User: My target is a bacterial SCP2 domain-containing protein, possibly just one domain of it: MALAYGTDEWLQEYNKLVEEGLSTGQPFIIGLPEWVSTYEKLVQADEPYKAAAKTWEGSVVLHILAKPDIGIDRDIYIFMDLWHGDANYFRLVPPEVGEAGAFVITGEYERWKQVINKELETTKGLMQGKLKLKGDLPTIVRAVKAAVRLVELSGMIDTAFPDENPEAPQKIREVLAKAEQLGI

The starting design is a 64-residue minibinder: SIEDFIDNIELAKKIGLSPKELKVFIEIELDAVKGDPDYDKYLEIGRKYLKEYAKENGEPNVSL

Here is the predicted structure of the unmutated complex.
Amino acid sequence: MALAYGTDEWLQEYNKLVEEGLSTGQPFIIGLPEWVSTYEKLVQADEPYKAAAKTWEGSVVLHILAKPDIGIDRDIYIFMDLWHGDANYFRLVPPEVGEAGAFVITGEYERWKQVINKELETTKGLMQGKLKLKGDLPTIVRAVKAAVRLVELSGMIDTAFPDENPEAPQKIREVLAKAEQLGI
Amino acid sequence: SIEDFIDNIELAKKIGLSPKELKVFIEIELDAVKGDPDYDKYLEIGRKYLKEYAKENGEPNVSL
Repeated sequence: MALAYGTDEWLQEYNKLVEEGLSTGQPFIIGLPEWVSTYEKLVQADEPYKAAAKTWEGSVVLHILAKPDIGIDRDIYIFMDLWHGDANYFRLVPPEVGEAGAFVITGEYERWKQVINKELETTKGLMQGKLKLKGDLPTIVRAVKAAVRLVELSGMIDTAFPDENPEAPQKIREVLAKAEQLGI
Repeated sequence: SIEDFIDNIELAKKIGLSPKELKVFIEIELDAVKGDPDYDKYLEIGRKYLKEYAKENGEPNVSL
């Protein structure tokens, strides 16, 4: 039985996953709790992002489709709580929490890898249908400056990609197994 | 603001949108300022930037 999202117990167990991942040291595997936590801290400290996102209102959810051959045995939802230039928290969340986000951006693993490597620009990807949006596309397009800065910040994380790192798929499976009790 | 509008267009060009994609981008930006007293100024700027970009990229007939 999964812990209820948002309770003190849920948060305590989620934070244990983050601390366990951080203790291993970089590089961090894309999308795991410690990668997401590092991303959160970079955005929280970034004045250019704060300025570009000054009027932004709404959570943004990165929805990574499952890719079992590289250890992503189920869909991953990264919930980014964003408001008026502030990044309150970034977390892996249960699918039902992710689907309730104001802007849910869905893509295959390869598309997200391209985004982080600056091979696919997010706004262009949405306009071309390479990424799918649940939410108001014109609102995202108007926030292009903030979106570009968010992607720049993600590129500052020393990142391990599971398709290029033979040990990463098993580590992902281990983390996802522990995350089952969180409903993630 | 006019400065933010121009900044966003310049960023869209840097991103590498095609002229047709930039047209859609600018149309979305213009819709956001539709009630602004300076709307005609936004429109003039958008037309100029798109015309120049479309010409530079071999599609001179793309316009607002």

What site does it cover?

Model: A mostly helical patch, where the target's hydrophobic Met127, Val141 and Val144 lie among polar residues such as Lys124, Gln128, Arg142 and Lys145. The binder meets it with helix 1, helix 2 and the loop between them. All structures and outcomes here are computed predictions, not measurements. Each step is compared with the parent, the best design so far.

User: Would I15V strengthen how the binder grips the target?

Model: No, the predicted grip is far weaker. Ile15, in binder helix 1, rests against the target's Glu121 and Lys124. Valine is one carbon shorter and may not reach as well, but the variant has no reliable pose to confirm that.

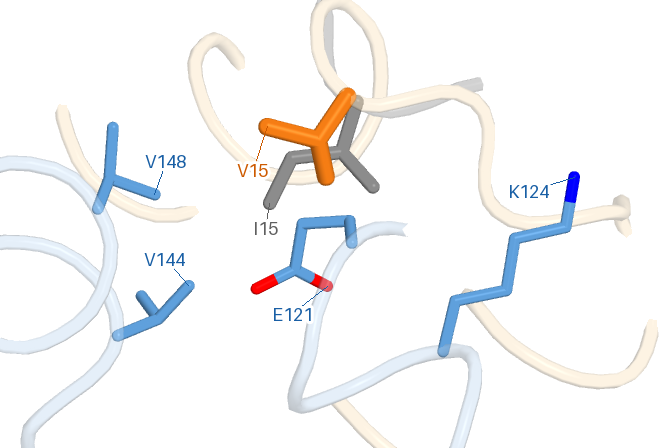
I15V near target Glu121 and Lys124, with the old side chain gray, the new one orange and target residues blue. Only one of the repeated predictions is pictured each time, with dashes for its possible hydrogen bonds; the description keeps to bonds found in a majority of the models.

User: Should I expect I15A to boost binding?

Model: No, expect a steep decline. Alanine leaves only a methyl group where isoleucine meets the target's Glu121 and Lys124. Lost packing is again plausible, though the binder's placement is uncertain.

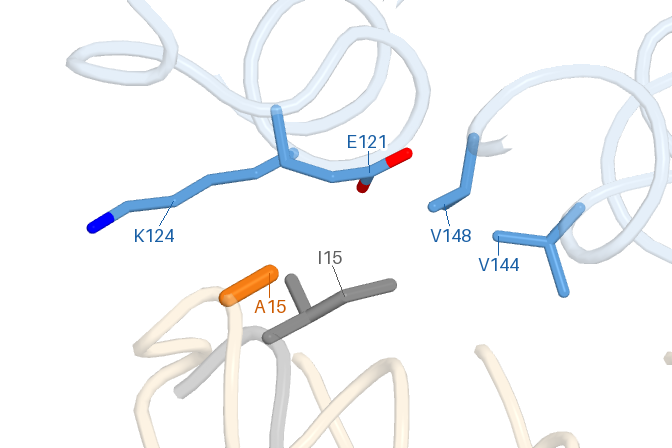
I15A with target Glu121, Lys124, Val144 and Val148.

User: Where does the F25W variant land relative to the parent?

Model: Below it, in the predictions. Phe25, in binder helix 2, lies against the target's Val141 and Val144. Tryptophan's larger double ring may not fit there, although no dependable pose shows what it does.

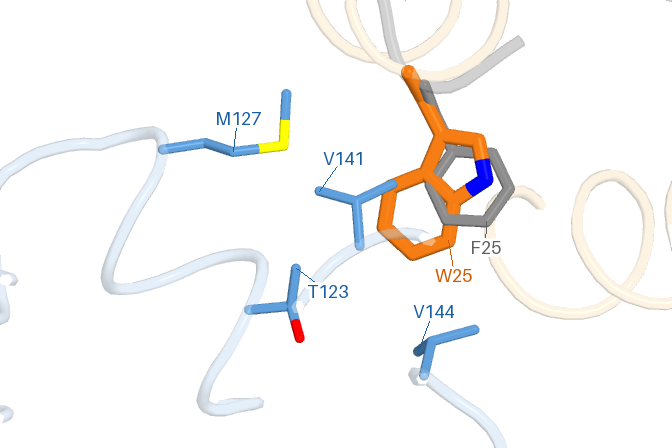
F25W among target Thr123, Met127, Val141 and Val144.

User: True or false: with E21K, the binder no longer binds as well as the parent.

Model: True, it is predicted to bind far less well. Glu21, in binder helix 2, hydrogen-bonds to the target's Gln128. Lysine cannot accept that bond and brings positive charge toward the target's Lys124. Either could matter, but the new pose is unresolved. The starting design remains the parent.

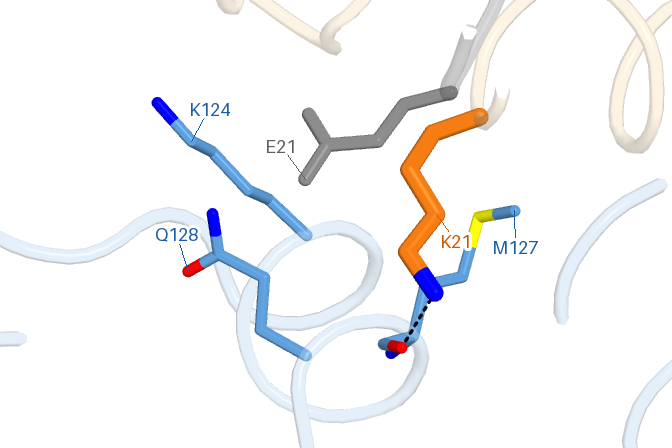
E21K beside target Lys124, Met127 and Gln128.

User: Rate L11I as a modification to binding.

Model: Beneficial, by prediction, so it carries forward. Leu11, in binder helix 1, touches the target's Val144, Lys145 and Val148. Isoleucine, which branches closer to the backbone, keeps Val144 and Lys145 but drops Val148, while binder Ile15 loses target Lys124. These contacts do not explain the gain.

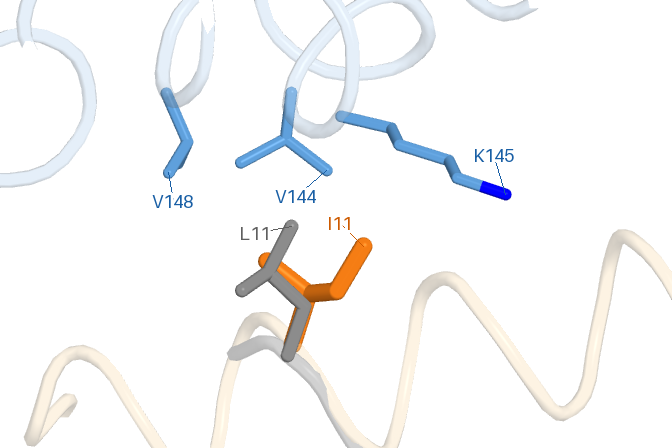
L11I facing target Val144, Lys145 and Val148.

User: Would the binder bind better or worse after D7E?

Model: Better, as modelled, and the mutation joins the parent. Asp7, in binder helix 1, only grazes the target's Lys145. Glutamate lies against that lysine and forms a salt bridge, probably because its extra methylene brings the same negative charge within reach.

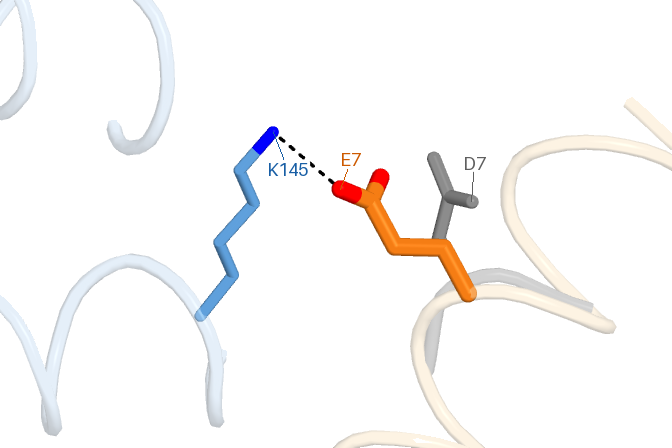
D7E beside target Lys145.

User: Would E29Y strengthen the grip?

Model: No, it is predicted to weaken it greatly. Glu29, in binder helix 2, leans on the target's Arg142, and so does tyrosine. Losing a negative charge near arginine may be the cost, although Glu29 shows no salt bridge.

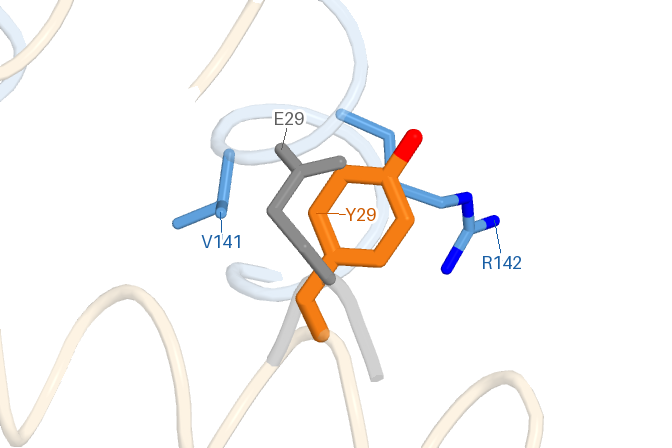
E29Y with target Val141 and Arg142.

User: Should I expect a boost from V24Y?

Model: No, expect about the same binding, so the parent keeps Val24. Both side chains touch the target's Met127 from binder helix 2, and binder Ile15 regains target Lys124. The position seems to tolerate a ring without profiting from it.

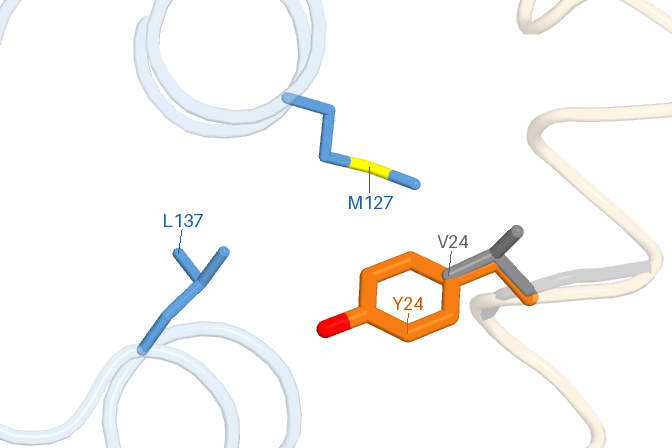
V24Y near target Met127 and Leu137.

User: Where does F25I land relative to the parent?

Model: Far below it, in the predictions. Unlike the binder's Phe25, isoleucine misses the target's Val144, touching Met127 and Val141. Binder Leu17 also loses target Met127. The ring apparently spans the two valines in a way this shorter, branched chain cannot.

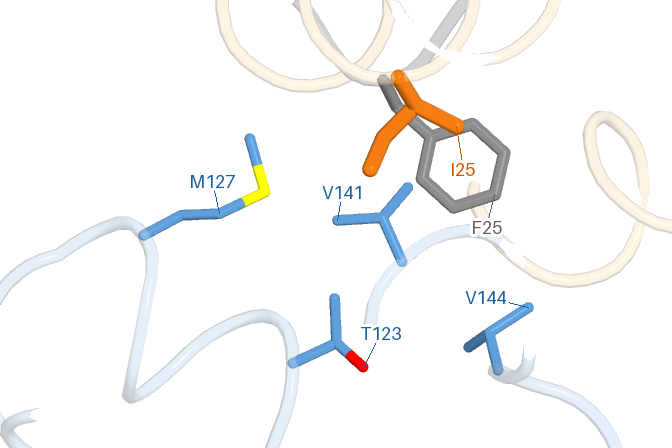
F25I among target Thr123, Met127, Val141 and Val144.

User: True or false: with I28F, the binder no longer binds as well as the parent.

Model: False; it is predicted to bind better, and becomes the new parent. Ile28, in binder helix 2, contacts the target's Pro138 and Val141. Phenylalanine keeps both, reaches Leu137 and hydrogen-bonds through its backbone to Arg142. Binder Ile15 also picks up target Thr123. The larger side chain probably covers this hydrophobic patch more fully.

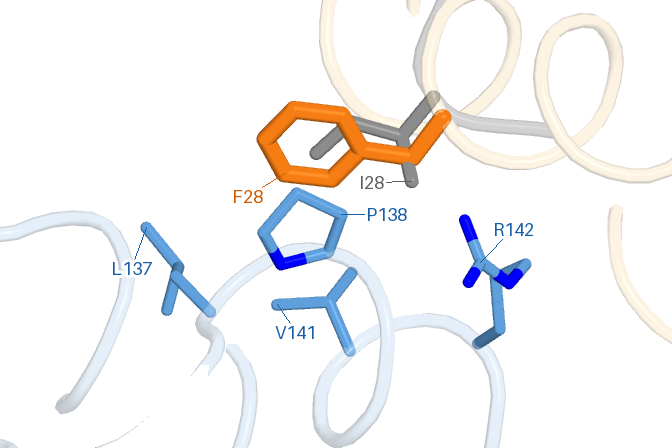
I28F with target Leu137, Pro138, Val141 and Arg142.

User: How would you rate F25V?

Model: Most likely harmful to predicted binding. Like isoleucine, valine keeps the target's Val141 but trades Val144 for Met127, again suggesting too little reach. Binder Glu21 gains target Met127, while binder Ile15 loses target Thr123. Phe25 stays.

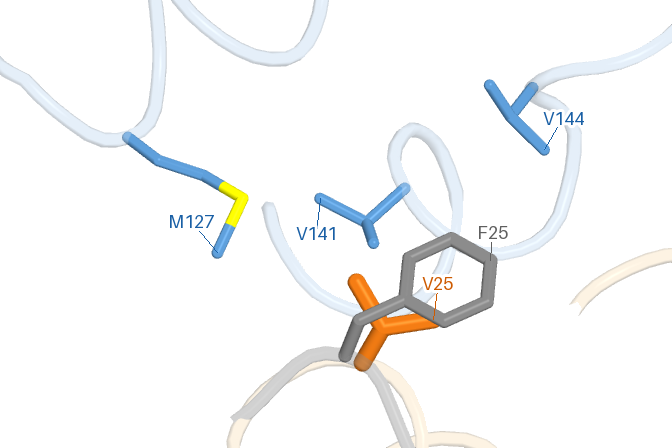
F25V near target Met127, Val141 and Val144.

User: With Phe28 now in place, would binding be better or worse after E29Y?

Model: Much worse, the prediction says. Tyrosine still touches the target's Arg142, but binder Phe28 loses its backbone hydrogen bond to that arginine, and binder Ile15 loses target Thr123. A decline in both backgrounds suggests that Arg142 prefers a slim, acidic neighbor here.

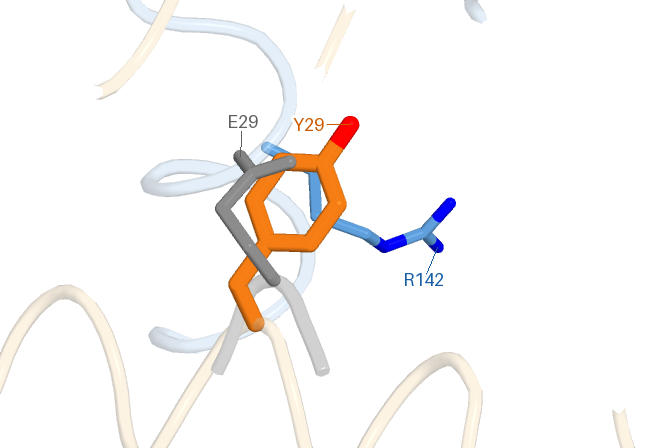
E29Y beside target Arg142.

User: Would L17I tighten the binder's hold?

Model: No, the modelled hold is far weaker. Leu17, in the binder's loop, bridges the target's Lys124 and Met127. Isoleucine keeps only Lys124, and binder Ile15 loses target Thr123. Since leucine and isoleucine are isomers, shape is the likely cause.

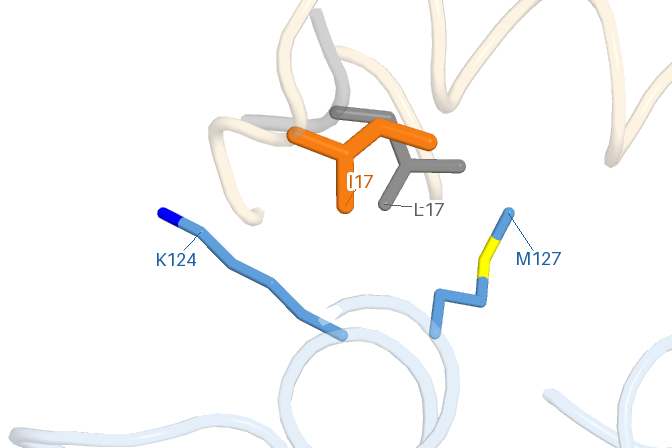
L17I with target Lys124 and Met127.

User: Should I expect I15H to boost binding?

Model: No, expect a large decline. The binder's Ile15 sits against the target's Glu121 and Thr123. With histidine the binder docks differently, and the ring touches target Met127 and Leu137, hydrogen-bonding to the Met127 backbone. A polar ring may suit the original spot poorly, and the new contacts apparently do not compensate.

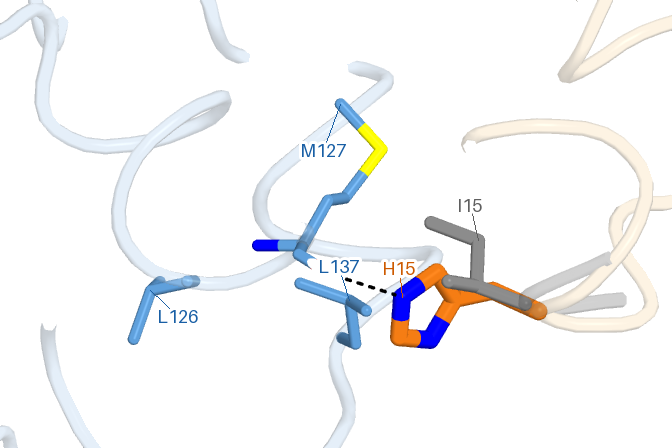
I15H near target Leu126, Met127 and Leu137, with the old binder laid onto the new pose.

User: Where does E21I land relative to the parent?

Model: Far below it, as computed. Isoleucine gives up the hydrogen bond and contact with the target's Gln128 and touches Met127 instead. Binder Phe25 also gains that methionine, binder Leu17 loses it, and binder Ile15 loses target Thr123. Together with E21K, this suggests that position 21 needs a hydrogen-bond acceptor.

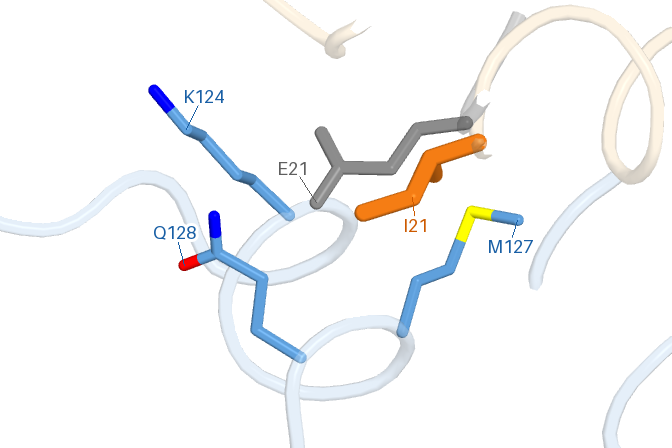
E21I beside target Lys124, Met127 and Gln128.

User: Which design comes out best overall?

Model: D7E/L11I/I28F, which has a confidently modelled interface and is predicted to bind far better than the start: SIEDFIENIEIAKKIGLSPKELKVFIEFELDAVKGDPDYDKYLEIGRKYLKEYAKENGEPNVSL

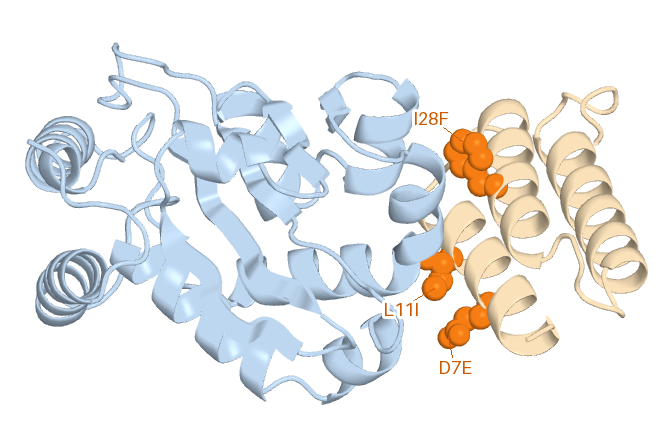
The final complex, with the target pale blue, the binder pale orange and the D7E/L11I/I28F side chains as orange spheres.

User: What does this target want from a binder?

Model: The predictions favor a closely fitted hydrophobic center. On the binder, that means Ile11 against target Val144 and Lys145, Ile15 against Glu121 and Thr123, Leu17 across Lys124 and Met127, Phe25 across Val141 and Val144, and Phe28 reaching Leu137.

Around it, they favor binder glutamates: Glu7 for target Lys145, Glu21 for Gln128 and Glu29 beside Arg142. The binder's Asn8 and Gly16 supply hydrogen bonds to target Arg142 and Lys124, though no step tests them.

Binder position 24 tolerates tyrosine without gain. The predictions argue against shrinking Ile15 or making it histidine, moving the branch of Leu17, replacing Phe25 with tryptophan or a shorter branched chain, and giving up the acids at positions 21 and 29.